The target was the protein-export protein SecB.

Target sequence: MTDTIAPEATPEGAEAGQAGIRILAQFVRDFSFENPLAPDALRAGAAQPAIDMGVEMNARGRADGLFEVDLKLSARAEREGQAVFHVEVVYGGLFHIAGIAEEDLEPVLLIECPRFLFPYARRLISDVTAEGGFPPFLIDPIDFAGVYAARKAQAEGQQVGNA

Starting minibinder sequence: QSLDISIVLEVRDDGRVYRFRLPVRVELNARTRETFRFPLPNGRILVITVTARYVRDDDDSGYSIRLVILISIRIIDQ

Predicted starting complex, target first:
């Protein structure tokens, strides 16, 4: 029974003129910045801090058939056990997705949709860290190759014959 | 099911900018942790640890998926 693979592949959905990914709304869901050692941490000669960063993609379906995707970016700088700064943004979007094969839905939600949101979330982090007196903190885009992984997992079961 | 992730980082140290490309593979409903080490001048080592978790939740409350990537950056002396 393979007909359950296509969760909402309507007969005309792929060709309805809205195939692909369309962002309907975007917004900041949560945003915080802490700079607890100012101004002392901003003085010249401070040692380079340890950096912890987080990137989280969270996607969920809705009863109306749309998808919510949240991109969470975080960074924490620490020096000798003390927090130098901490920044976190949760940047969300509401997406209409059509004309996409069921096997591609998760890569679209976890990679392509967040790619639409990333420039906005990155700017917020960069701007607030600059306002905190730090050198601009830039998070480079994460290059995802999710399409590749699904085919590799499928091929794993047949390696016996060729190896 | 798995995801191949390529993380690009820039690290600034002693007036130089270093750029790294870190490949990570994570399986569905699994967690992976990879550590990368790069020599720096003056006997120091840049240590980058990447933890990735890929989760799908298919319960009756609705469809939900999540990818979490945590990156720790440290410089240590030898």

Nothing was measured in a laboratory: every structure and every effect on binding is a model's prediction.

The first mutant made the replacements E10Y and Y63F in the starting design, which served as the reference. Binder E10 lay against the like-charged target D140, while Y63 paired its backbone with target G61, touched L109 and hydrogen-bonded to E106. The pair was predicted to be tolerated, and the reference stayed. Y10 still touched D140. F63 kept the G61 and L109 contacts and traded E106 for target R60 and F67, so new packing may have offset the lost hydroxyl.

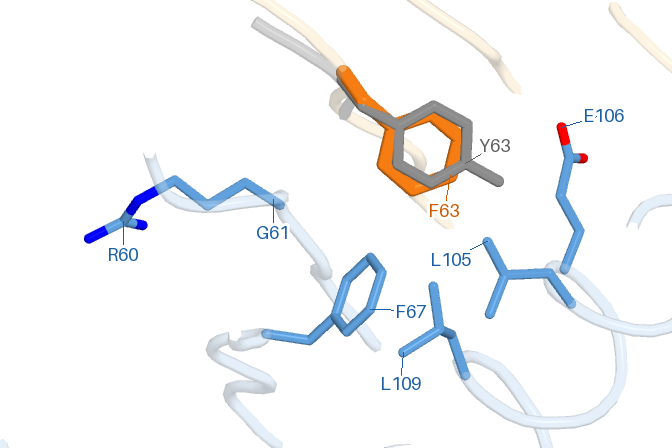
Binder Y63F, with the old side chain in gray, the new one in orange, and target R60, G61, F67, L105, E106 and L109 in blue. Each close-up shows one of several predicted models, with close polar atoms joined by dashes; the text follows the consensus of the predictions, so the two can differ.

V68L lengthened a binder side chain that rested on target E56. Predicted affinity held about level, and the replacement was not retained. L68 touched the same glutamate, and binder R66 gained a salt bridge to it. Such ion pairs often compete with water, which may explain the lack of benefit.

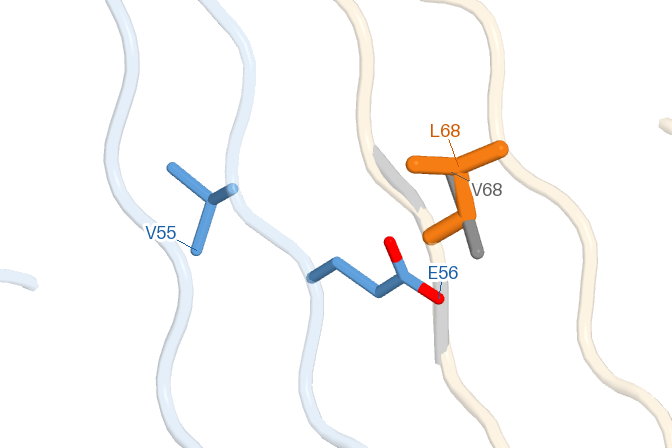
Binder V68L beside target V55 and E56.

S6H and R12V came together in the binder's first strand. S6 touched target D143 and shared a backbone hydrogen bond with it, whereas R12 had no lasting partner. By the score, this mutant was comparable to the reference, which remained in place. H6 lost D143 and only grazed target F144, and V12 brushed target Q48. The bond to D143 thus appeared dispensable.

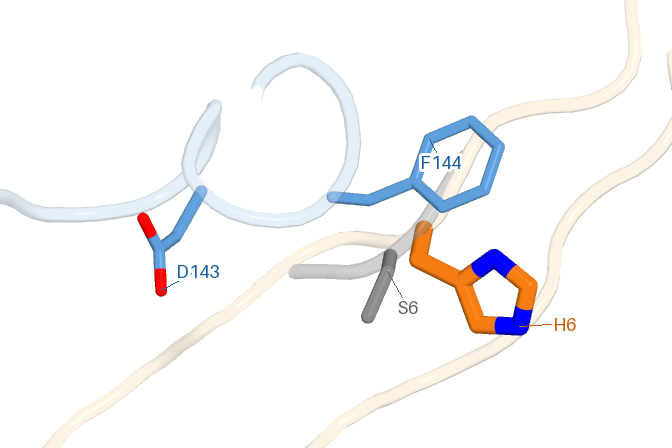
Binder S6H with target D143 and F144.

S6F put an aromatic ring in place of the same serine, the partner of target D143. It was predicted to be tolerated but was not adopted. F6 gave up D143 and settled against target V147, perhaps an even exchange of hydrogen bonding for hydrophobic contact.

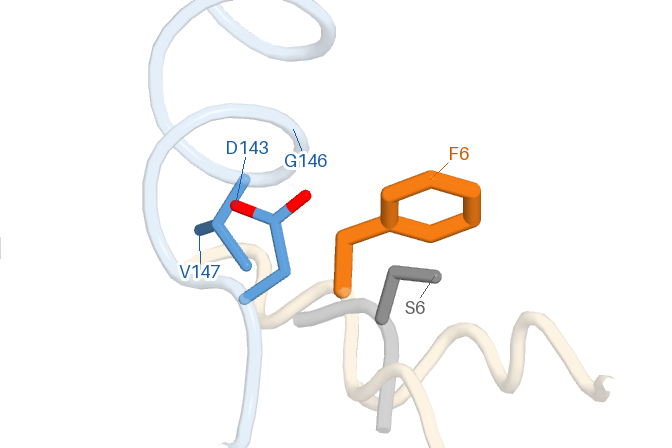
Binder S6F near target D143, G146 and V147.

L67D and S72V altered the binder's fifth strand. L67 paired its backbone with target M57 and nestled against M57 and L110, while S72 hydrogen-bonded to target D52. Predicted affinity fell, and the mutant was discarded. D67 held on to M57 but lost L110, V72 touched D52 without a hydrogen bond, and binder D4 picked up target V147. Placing a carboxylate among hydrophobic side chains was a likely cost, although its effect could not be separated from that of S72V.

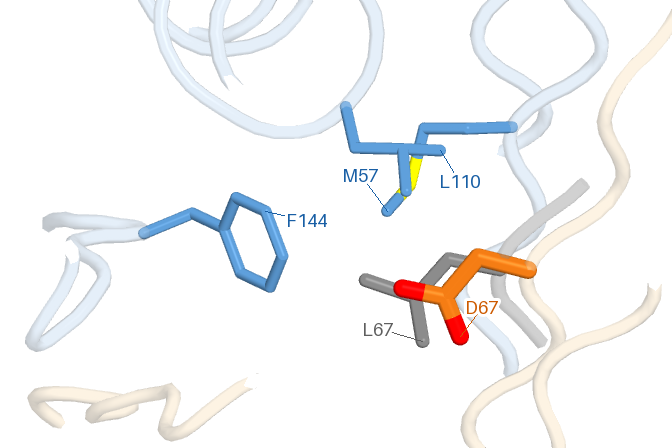
Binder L67D with target M57, L110 and F144.

Q1T changed the binder's N-terminal residue, which lay in a loop with no persistent target contact. Predicted affinity was essentially unchanged, so the reference stood. T1 found no regular partner either, as might be expected at a chain end.

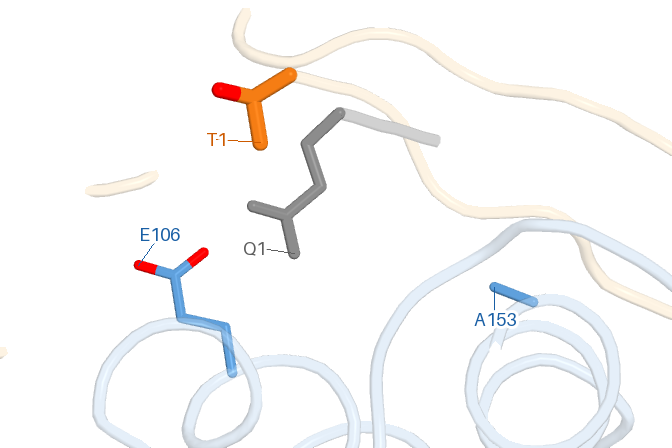
Binder Q1T shown with target E106 and A153.

Next, E10Y was combined with Y54F. Binder E10 sat against target D140, and Y54, in the fourth strand, hydrogen-bonded to target E106 and leaned on L110. The mutant was on a par with the reference by the score and was set aside. The binder shifted on the target, with Y10 only skimming D140 and F54 keeping L110 but losing the hydrogen bond. As in the first mutant, any relief of charge repulsion may have been small or cancelled by the accompanying replacement.

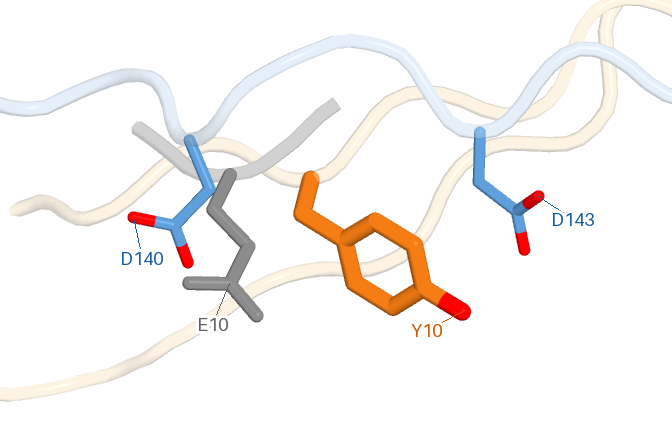
Binder E10Y near target D140 and D143.

I7F and I71R replaced two binder isoleucines. I7, in the first strand, lightly touched target I142; I71, in the fifth, lay against target M53 and paired with its backbone. The combination was predicted to be damaging and was dropped. F7 packed against I142, and R71 kept M53 while forming a salt bridge with target D140. Farther along, however, binder I73 lost its backbone bond and packing with target I51, and R74 lost target A50. Fraying of this strand end probably outweighed the gains, though neither replacement was tested alone.

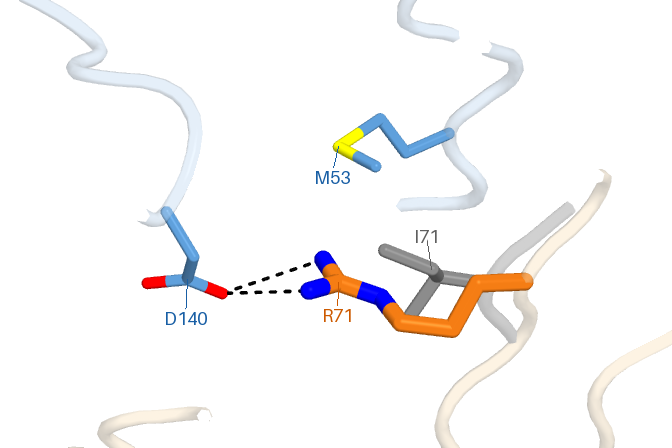
Binder I71R with target M53 and D140.

I5V shortened a first-strand residue that packed against target F144, and R19K changed a second-strand residue that formed a salt bridge with target D140. Predicted affinity hardly moved, and neither was kept. V5 made only glancing contact with target V147 and K19 had no stable partner, but binder L3 now reached target P107 and L110, possibly making up the difference.

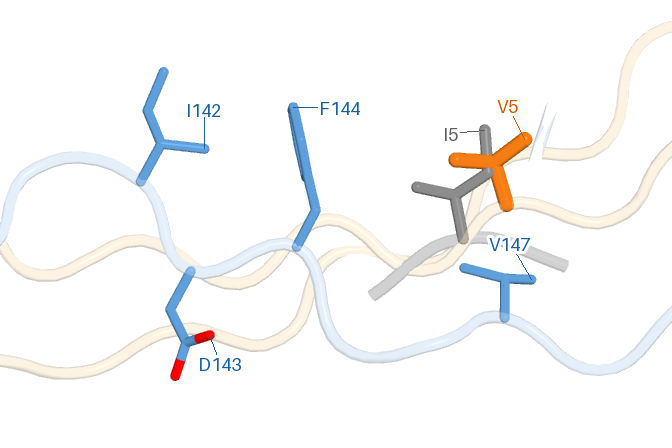
Binder I5V among target I142, D143, F144 and V147.

I65V trimmed a fifth-strand residue that paired its backbone with target A59 and packed against A59, E106, L109 and L110. Predicted affinity rose, and this mutant became the reference. V65 preserved the backbone bond and the contacts with E106 and L110 in the target's helix, while giving up packing on A59 and L109. Elsewhere, binder L3 gained target P107, binder S64 gained target R60, and binder I69 lost target F144. Valine shares the branched, strand-favoring shape of isoleucine, and its smaller size may have let the binder settle more comfortably beside the helix.

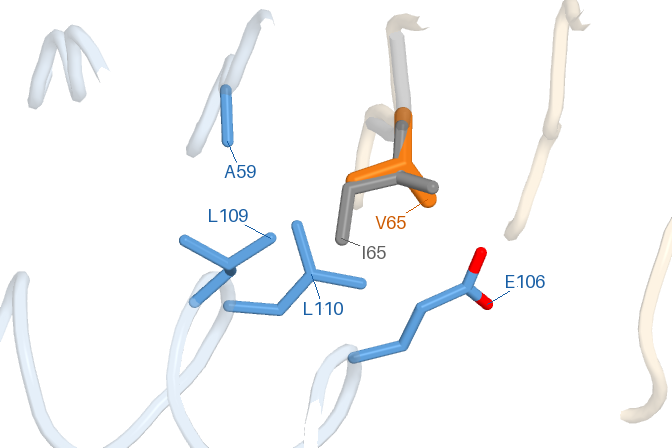
Binder I65V with target A59, E106, L109 and L110.

With V65 carried forward, Q1S replaced the binder's terminal glutamine, which now brushed target E106, P107 and Q154. It was predicted to be tolerated and left the reference unchanged. S1 made no lasting contact, suggesting that those faint touches had contributed little.

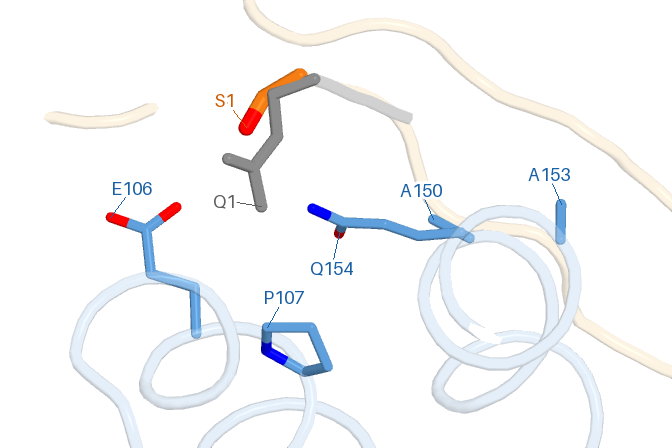
Binder Q1S shown with target E106, P107, A150, A153 and Q154.

R21N and Y63L followed. Binder R21, in the second strand, formed a salt bridge with target D143; Y63 paired with target G61, packed against F67, E106 and L109, and hydrogen-bonded to E106. The mutant was roughly equal by the score and was not taken forward. N21 had no steady partner, while L63 kept the backbone bond and touched target L105 and E106. The binder shifted, breaking the backbone bond from its S6 to target D143 and the contacts of its V8 and R19 with target D140. These links to the target's acidic loop seemed to matter little.

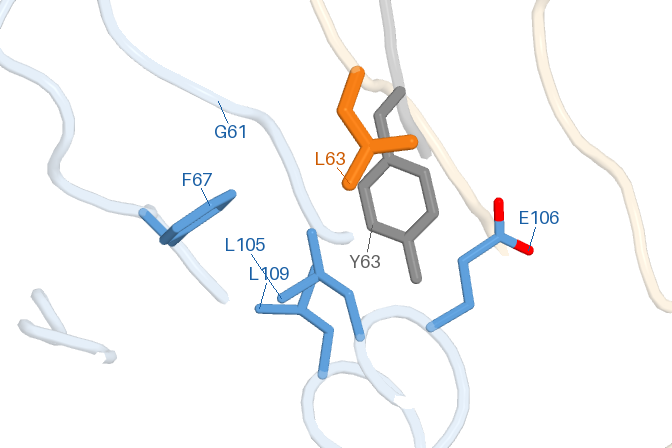
Binder Y63L among target G61, F67, L105, E106 and L109.

S2A and I5L both lay in the binder's first strand, where S2 had no regular partner and I5 now rested on target I142. Predicted affinity stayed about the same, and the reference was retained. A2 remained unengaged, and L5 loosely touched target I111 and the stretch from I142 to A145. Position 5 apparently accepted aliphatic side chains of several shapes.

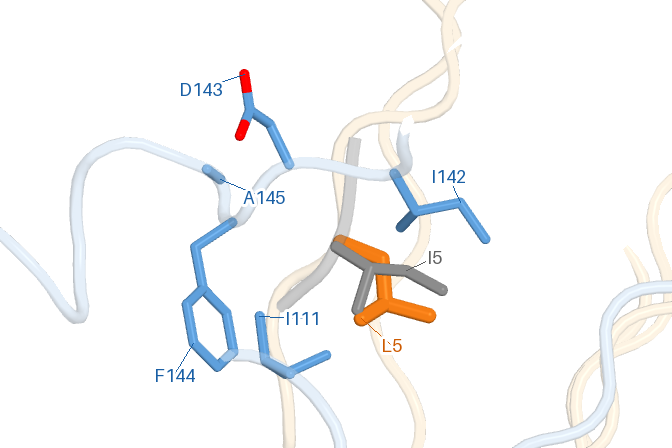
Binder I5L with target I111, I142, D143, F144 and A145.

V8P was paired with L46A. Binder V8, in the first strand, lay against target D140, while L46, in the fourth, made no sustained target contact. The mutant was superior by the score and became the reference, adding both replacements to V65. P8 touched target D140 and P141, and A46 stayed out of contact. Binder D4 gained a backbone bond with target A145 and binder I7 packed against target I142, although binder R19 lost its salt bridge to D140. Proline restricts the backbone and may have shaped the strand to follow the target's loop, but an indirect contribution from L46A could not be excluded.

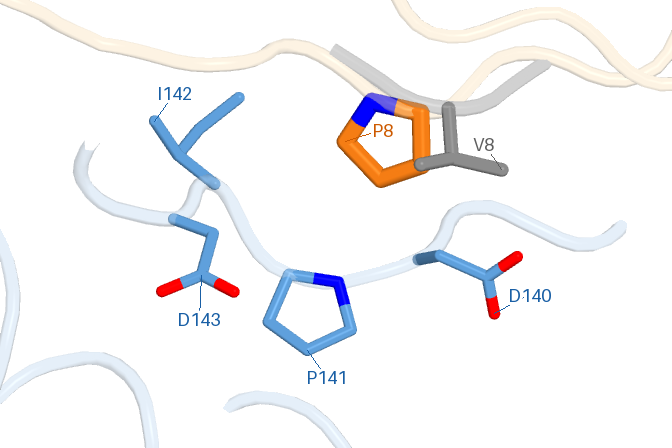
Binder V8P beside target D140, P141, I142 and D143.

I69T introduced a hydroxyl at a fifth-strand position that paired with the backbone of target V55 and touched I142. It was predicted to be tolerated, without displacing the reference. T69 kept both interactions and added a hydrogen bond to the V55 backbone, while binder R12 lost contact with target P135. Threonine's branched shape and extra bond may have compensated for its smaller hydrophobic surface.

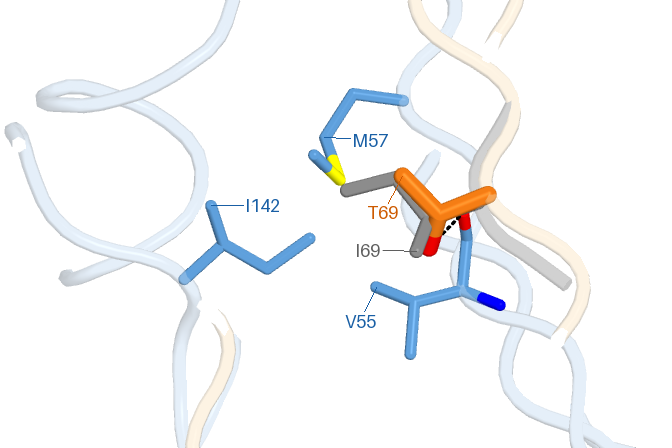
Binder I69T with target V55, M57 and I142.

S6G and L67E were made together. Binder S6 shared a backbone bond with target D143, and L67 paired with target M57 while packing against M57 and L110. Predicted affinity fell steeply, and the mutant was rejected. E67 kept M57 but lost L110, instead forming a salt bridge with target R151. G6 disengaged, and binder L3, D4 and I5 lost their respective holds on target P107, A145 and I142. New contacts from binder V65 to target A59 and from binder R66 to target E56 did not compensate. As with L67D, an acid at a hydrophobic site was a plausible cause, and flexible glycine may also have loosened the first strand.

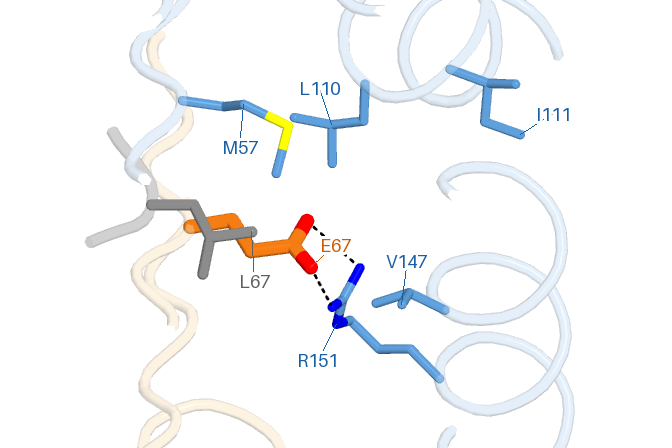
Binder L67E among target M57, L110, I111, V147 and R151.

The best design overall carried V8P, L46A and I65V. It was superior to the start by the score, and its interface was predicted with confidence.

Final sequence: QSLDISIPLEVRDDGRVYRFRLPVRVELNARTRETFRFPLPNGRIAVITVTARYVRDDDDSGYSVRLVILISIRIIDQ

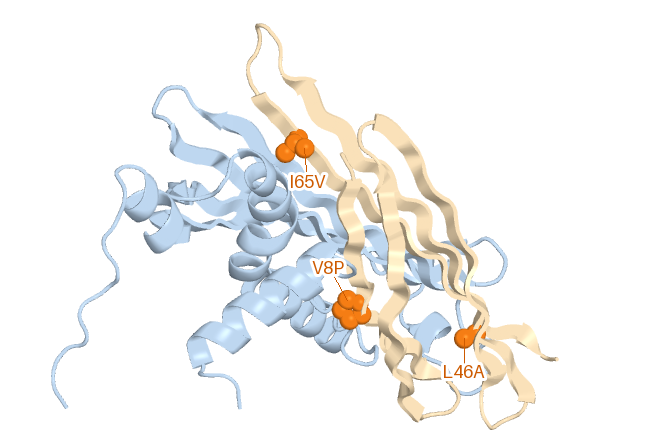
The final complex, with SecB in pale blue, the binder in pale orange, and the side chains changed by V8P, L46A and I65V as orange spheres.

The predictions favored a binder that extended a SecB sheet, with binder positions 63, 65, 67, 69, 71 and 73 pairing their backbones with target G61, A59, M57, V55, M53 and I51. Mostly hydrophobic side chains suited this row. Valine was preferred to isoleucine at 65, and leucine at 67 fitted against target M57 and L110. Position 63 accepted an aromatic residue or leucine, and 69 accepted isoleucine or threonine. On either side, binder Y54 and R56 offered polar partners to target E106, as R74 did to target D52.

The predictions also favored a first strand lying along the target loop from D140 to A145, with aliphatic residues at binder positions 5 and 7 and with proline at 8, tested only alongside alanine at 46. The N-terminus and the salt bridges from binder R19 and R21 appeared to matter little. The choices to avoid, each seen only in a double mutant, were an acid at 67, arginine at 71 and possibly glycine at 6. A new salt bridge did not rescue predicted affinity when hydrophobic packing and backbone pairing were lost.